# A nanobody against a lipid-transfer protein

## The starting interface

The starting design was a nanobody set against the helices and adjoining loops of an AP10-like non-specific lipid-transfer protein from Myrtoideae. All structures and binding effects here are model predictions, not experimental findings.

Target: MGSTTSNRQLAAKVLFFLIIMFMSSNPANSITCQDALKVILPCGPFALGTVPPPPSAACCSGAHTLASMADSTEARRTLCQCYKDIPPSVGIKPERVQQIPQYCKVDVTIPTDPHVDCSSIP

Starting nanobody: QVQLVESGGGLVQAGGSLRLSCAASGSISSLLAMGWYRQAPGKQREVVATSYESGSTNYADSVKGRFTISRDNDKNTVDLQMNNLKPEDTADYYCRAIDIDDDGFPTEYWGQGTQVTVSS

Predicted structure:
Amino acid sequence: MGSTTSNRQLAAKVLFFLIIMFMSSNPANSITCQDALKVILPCGPFALGTVPPPPSAACCSGAHTLASMADSTEARRTLCQCYKDIPPSVGIKPERVQQIPQYCKVDVTIPTDPHVDCSSIP
Amino acid sequence: QVQLVESGGGLVQAGGSLRLSCAASGSISSLLAMGWYRQAPGKQREVVATSYESGSTNYADSVKGRFTISRDNDKNTVDLQMNNLKPEDTADYYCRAIDIDDDGFPTEYWGQGTQVTVSS
């Protein structure tokens, strides 16, 4: 009962974020940013800095799952662009995103530098 | 828990066709993805095709135009129609699914695999 307003504000921010990422849709023969976001959404609070380290178990499970989805050049480039296209106004902290692979013991296949040229990823 | 059962593998001559099928059962919440991976001897496992709940598909470049993935949401099955098979398609083929529970927790499931052998 007491957290319903906070949950609605979080849900509204997530829906706004999904709409922005959906508008950056990829070609039909590729993973979409919406597909990726559904998997990595539990990392949101950690990436925004609203919770302390370490990332939640759900975030780490999502990171492992996302890494498994990054299994072709097209998928890796698409996921790279999804991250790069996140508006700065959302408040994602790049240093937090860079810590997720270390905390969750995930081999990084997608660059965490938002300035990277995604078309150069092998 | 989600269980994946594959079928349809076997031996086929080059230029032939096979249809693989994978059925998911058990405690399914939201099947975000179902797809096929393969691993040839001495090689890394690679994606063949994935069908996402959104309707998006992903194909490896080496199979585009020859393989078609299709998903039946009523039966929780994914099929892979493999046409114009080549010896390099020889591999163990694995079904993979991603389920996301009501709390948003994603879990990846794998089948036991089915062998496809393409003779020249």

Numbering runs sequentially along each chain, without an antibody scheme. The binder's CDR2 met target S30, I31, D35, K38 and M69. CDR3 lay mainly along the helical stretch from target A57 to M69, while framework Y37 and V47 touched target D71. This design was the first lead.

## CDR3 and CDR2 on the helices

The first variant carried P106R. Binder P106 had packed against target V39, S61, G62 and T65, its backbone hydrogen-bonding to S61. Following the edit, the complex showed sharply impaired predicted binding. No reliable pose emerged, perhaps because a long, charged side chain suited this close-fitting site poorly.

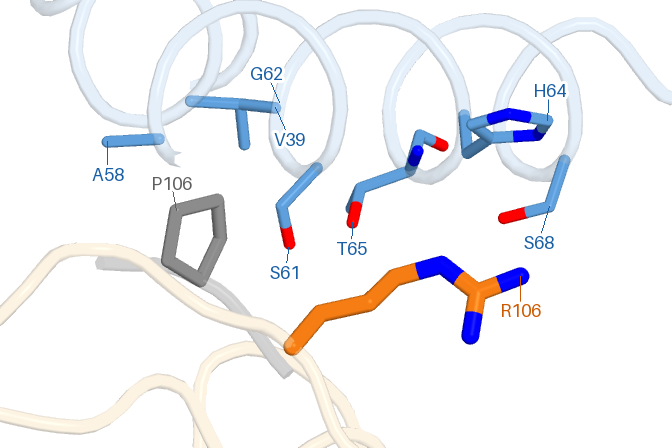
P106R near target V39, S61, G62 and T65, with the old side chain gray, the new one orange and target residues blue. Dashes in these pictures mark polar contacts in a single prediction; the text goes by what most predictions agree on, which may be fewer bonds.

S54R replaced a binder serine that hydrogen-bonded to target D35. Its modelled effect was to lower affinity greatly, leaving the pose uncertain. Arginine can pair with aspartate, but its bulk and the nearby target K38 may have counted against it.

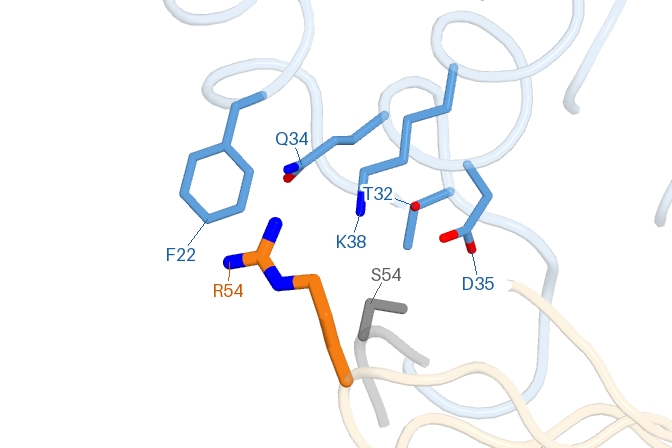
S54R overlaid on the earlier pose, near target D35 and K38.

D99R reversed the charge of a binder residue with no steady target contact. Owing to this edit, the complex was predicted to weaken. Its pose was unresolved, and the contacts offered no explanation.

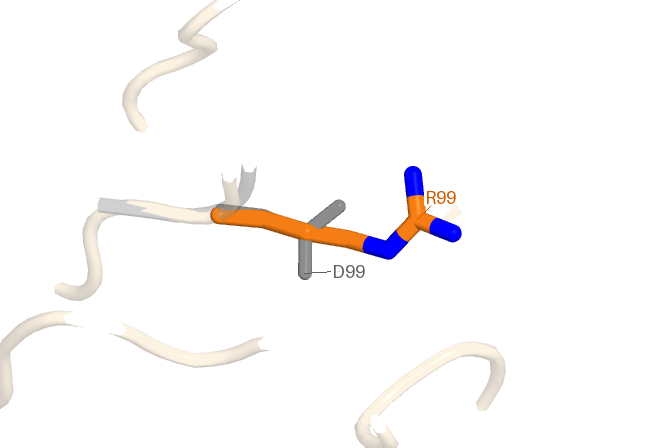
D99R, with no target residue close enough to draw.

Y52Q/S54D/G104S changed the binder tyrosine lying against target I31, D35 and M69, the serine bonded to D35, and a glycine grazing target P42. Following these edits, computed binding fell steeply, with no dependable pose. Lost aromatic packing or repulsion between aspartates could have contributed.

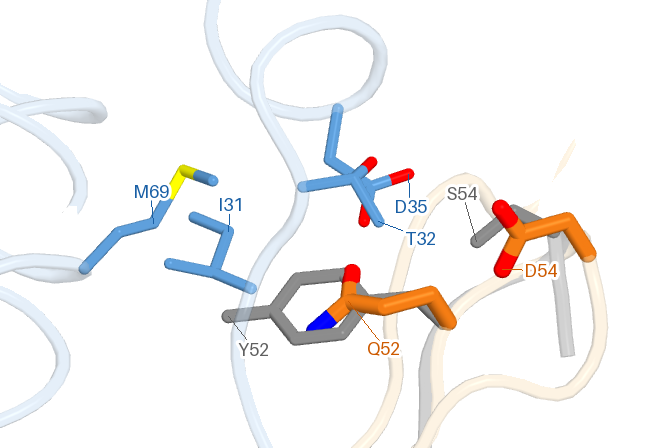
Y52Q/S54D overlaid on the earlier pose, near target I31, D35 and M69.

## The target loop around S30

T57I altered a binder residue whose backbone hydrogen-bonded to that of target S30. The edit raised predicted affinity, and this variant became the current lead. I57 kept that bond and added another to the backbone of target A28, while binder S56 bonded to the S30 backbone. Since the gains involved the main chain, isoleucine probably helped by favoring an extended conformation.

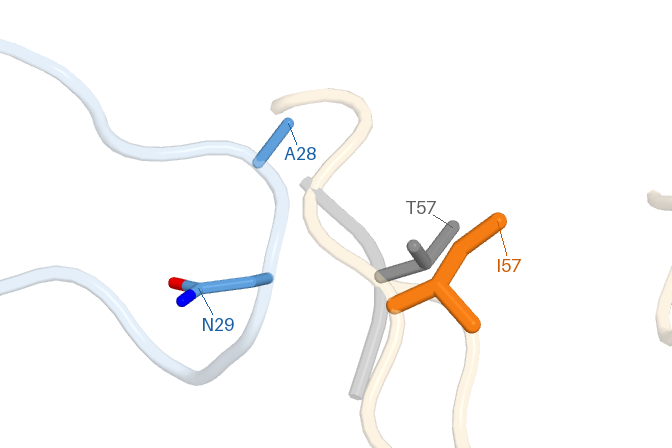
T57I beside target A28 and N29.

L31I/I57T/T107H restored threonine where I57 had bonded to target A28 and S30, and changed two binder residues without steady contacts. Owing to this combination, the modelled complex weakened, so the lead kept I57. The A28 bond disappeared, and binder I31 and H107 found no lasting partners. The reversion was a plausible cause, though it was not isolated.

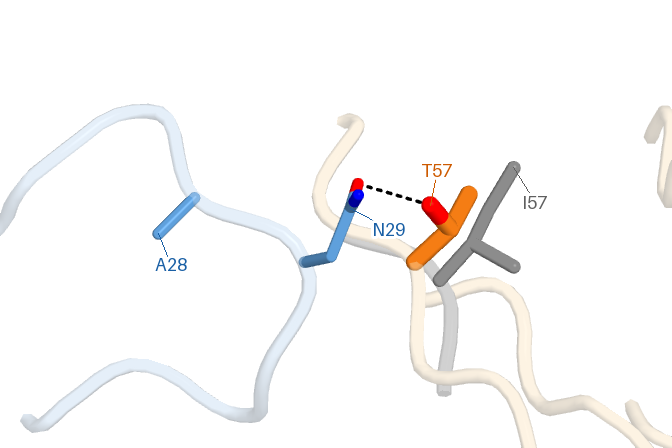
I57T beside target A28 and N29.

## Around target D35, K38 and M69

S54Q/R96N/F105Y changed binder residues that bonded to target D35, bonded to S68, and packed on A57, A58 and S61, respectively. Following these edits, predicted binding was severely impaired. No pose could be trusted, and with several contacts disturbed together, no single edit could be blamed.

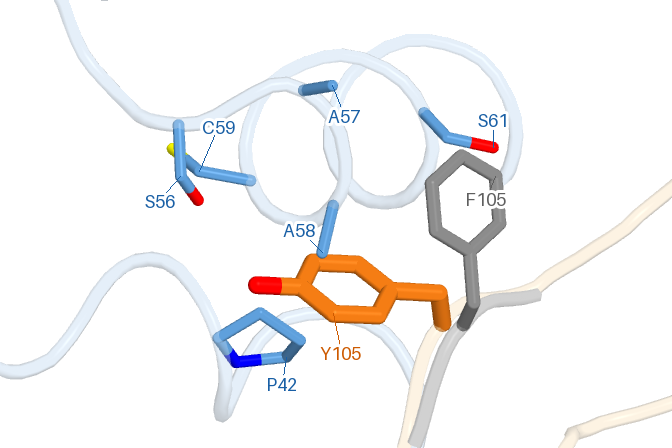
F105Y overlaid on the earlier pose, near target A57, A58 and S61.

E53R/S54R/G55L rewrote the binder segment that formed a salt bridge with target K38, bonded to D35 and brushed A28. It lowered computed affinity drastically and gave no settled pose. S54R had been costly alone, and arginine at 53 may have added repulsion from K38.

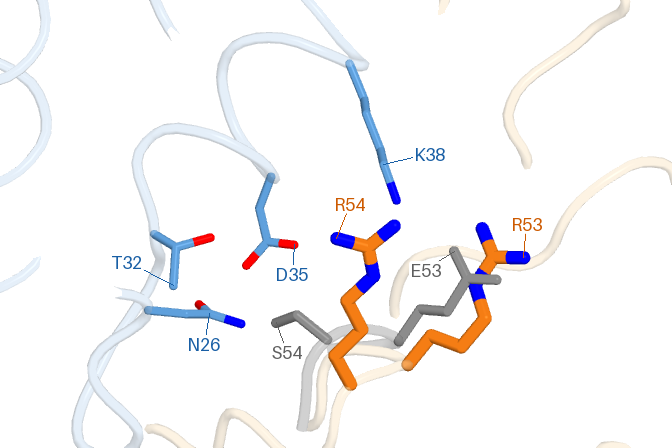
S54R/E53R overlaid on the earlier pose, near target D35 and K38.

Y52R/I57L/I98V edited the binder tyrosine on target I31, D35 and M69, the isoleucine bonded to A28 and S30, and another packed on T65 and M69. Owing to these edits, the predicted complex weakened greatly. Its placement was unclear, but changing both binder residues on M69 may have undone a hydrophobic patch.

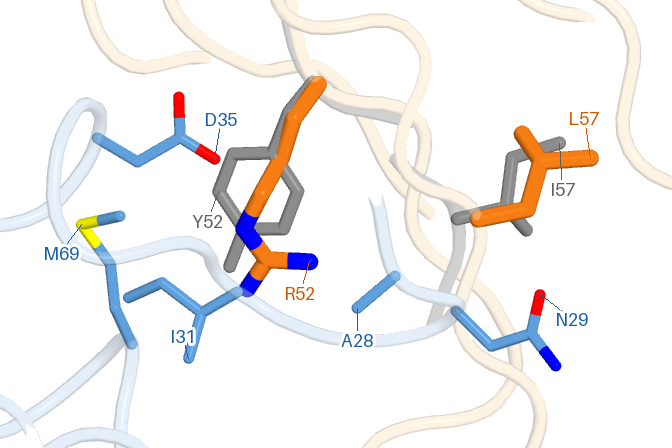
Y52R/I57L near target A28, N29, I31, D35 and M69.

Y52I/G55K/F105Y replaced the same tyrosine, the binder glycine skimming target A28, and the phenylalanine on A57, A58 and S61. Following the edits, modelled binding was much poorer, with no credible pose. Isoleucine is hydrophobic but lacks tyrosine's flat face, one possible cause among several.

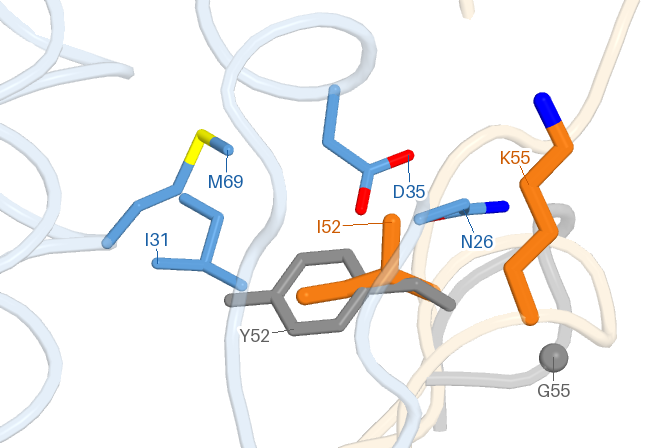
Y52I/G55K overlaid on the earlier pose, near target N26, I31, D35 and M69.

L32N/T50N/Y52D changed binder L32, which packed on target D35, T50, which lightly touched D71, and again Y52. The combination cut predicted affinity heavily and left the pose undetermined. It probably sacrificed packing while bringing a negative charge close to D35.

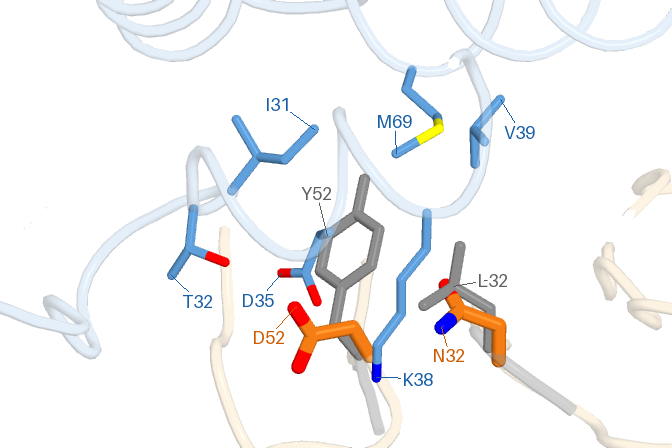
Y52D/L32N overlaid on the earlier pose, near target I31, D35, K38 and M69.

Y52M changed only the binder ring resting on target I31, D35 and M69. Owing to this edit, the computed complex weakened sharply, with no reliable pose. Together with the other replacements here, this suggested that hydrophobicity was insufficient and that tyrosine's broad, rigid shape mattered.

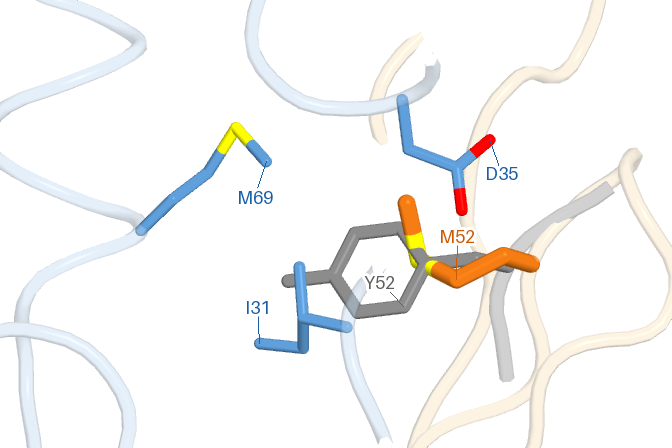
Y52M near target I31, D35 and M69.

G55L added a side chain where the binder only grazed target A28. Following the edit, predicted binding dropped steeply and the pose became uncertain. So slight a contact explained little, but the CDR2 turn may have needed backbone angles that glycine adopts most easily.

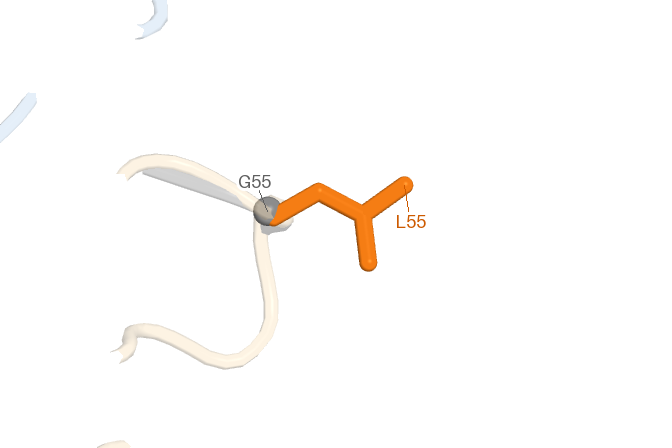
G55L overlaid on the earlier pose, with no target residue close enough to draw.

## Polar contacts and the CDR3 face

R96Q replaced the binder arginine hydrogen-bonded to target S68. It lowered modelled affinity greatly, and no clear pose remained. Glutamine, like the asparagine tried earlier, is shorter and neutral. Reach or charge probably mattered near target D71, which had formed a salt bridge with R96 in the starting design.

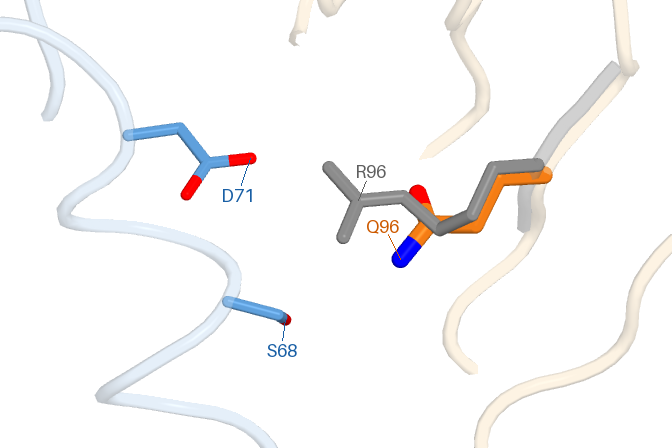
R96Q near target S68 and D71.

S54G removed the binder hydroxyl facing target D35. Owing to this edit, the predicted complex became much weaker, without a trustworthy pose. Bulk could not explain this loss, so the position seemed to need a small hydrogen-bond donor.

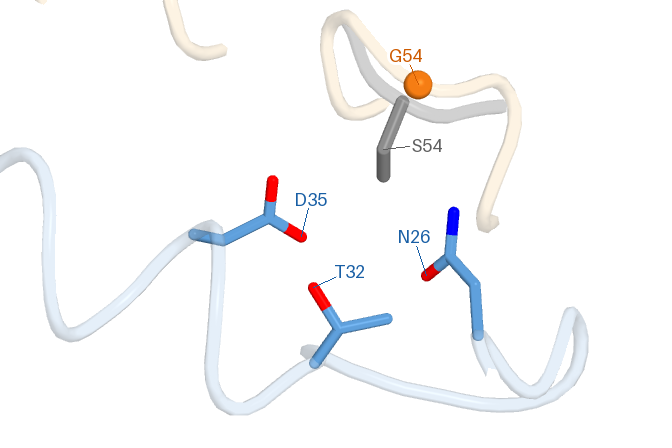
S54G overlaid on the earlier pose, near target T32 and D35.

L31I/D102G/E108R changed two binder residues lacking steady contacts and the glutamate hydrogen-bonded to target S68. Following these edits, predicted binding improved greatly, and the variant became the current lead with all three edits and I57. R108 packed on target H64 and T65 and hydrogen-bonded to T65, while binder I31 and G102 still made no steady contact. Binder I57 lost its bond to target S30, and P106 its packing on T65. Arginine's reach along the helix was a plausible source of the gain, but no variant isolated it.

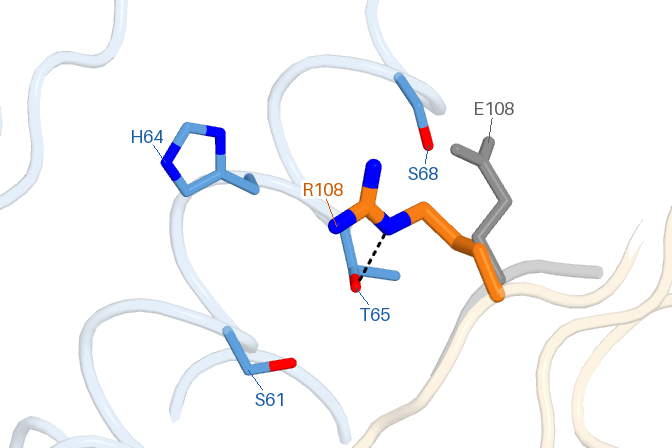
E108R near target S61, H64, T65 and S68.

F105P replaced the binder ring covering target A57, A58 and S61. It lowered computed affinity sharply. Proline touched only A58, and although binder P106 regained T65, this apparently could not offset the smaller packing surface.

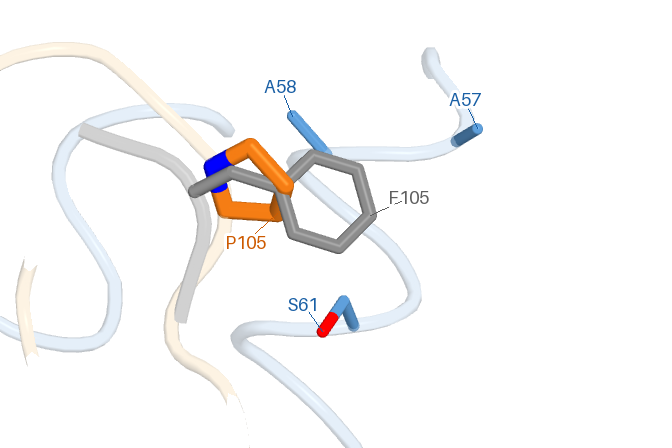
F105P near target A57, A58 and S61.

E53I/S54T/F105Y changed the binder's salt bridge to target K38, its hydrogen-bond donor to D35, and that same ring. Owing to these edits, the modelled complex weakened greatly, with no dependable pose. Isoleucine could not pair with K38, and threonine's extra methyl may have crowded the site. F105Y was never tried alone, so its own effect remained unknown.

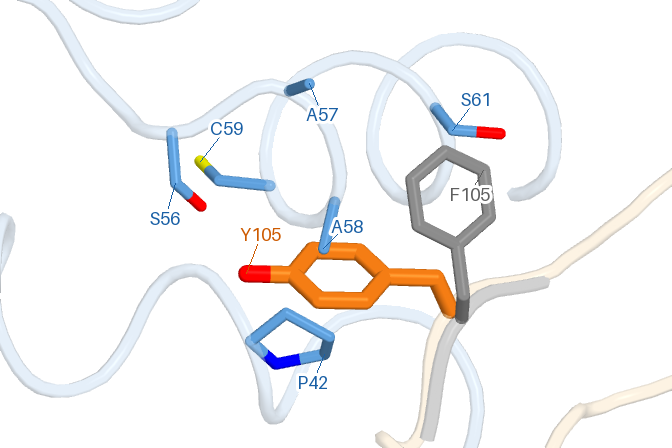
F105Y overlaid on the earlier pose, near target P42, A57, A58 and S61.

## What the target wants

The best design carried L31I/T57I/D102G/E108R. It had a confidently modelled interface and was predicted to bind far better than the start.

Final nanobody: QVQLVESGGGLVQAGGSLRLSCAASGSISSILAMGWYRQAPGKQREVVATSYESGSINYADSVKGRFTISRDNDKNTVDLQMNNLKPEDTADYYCRAIDIDGDGFPTRYWGQGTQVTVSS

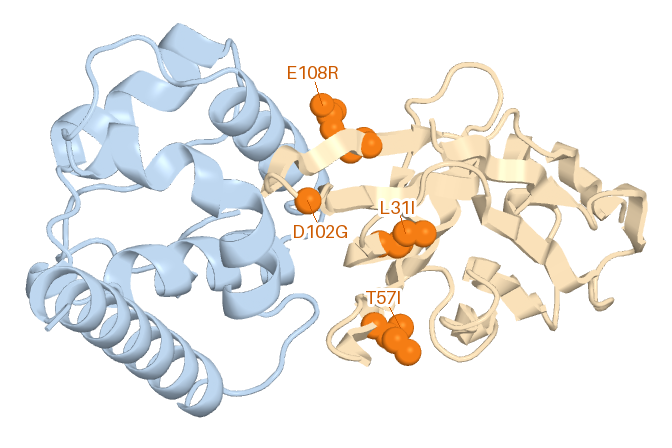
The final complex, with the target pale blue, the binder pale orange and side chains that differ from the start as orange spheres.

In CDR2, the predictions favored tyrosine at 52 against target I31, D35 and M69, serine at 54 for D35, and glycine at 55. Glutamate at 53 complemented target K38, though it was never edited alone. Isoleucine was preferred to threonine at 57, even though its backbone bonds did not persist in the final model, where binder N58 packed on target S30.

In CDR3, the predictions favored arginine at 96 near target S68, and phenylalanine at 105 and proline at 106 against the small residues from target A57 to G62. Arginine at 108, on target H64 and T65, was favored in the company of binder I31 and G102. Binder I98 and I100 supplied hydrophobic packing on target T65, M69 and K38, while Y37 and V47 held D71.

The predictions argued against losing the rings at 52 or 105, enlarging or removing the side chain at 54, adding bulk at 55, neutralizing 96, or placing arginine at 99 or 106.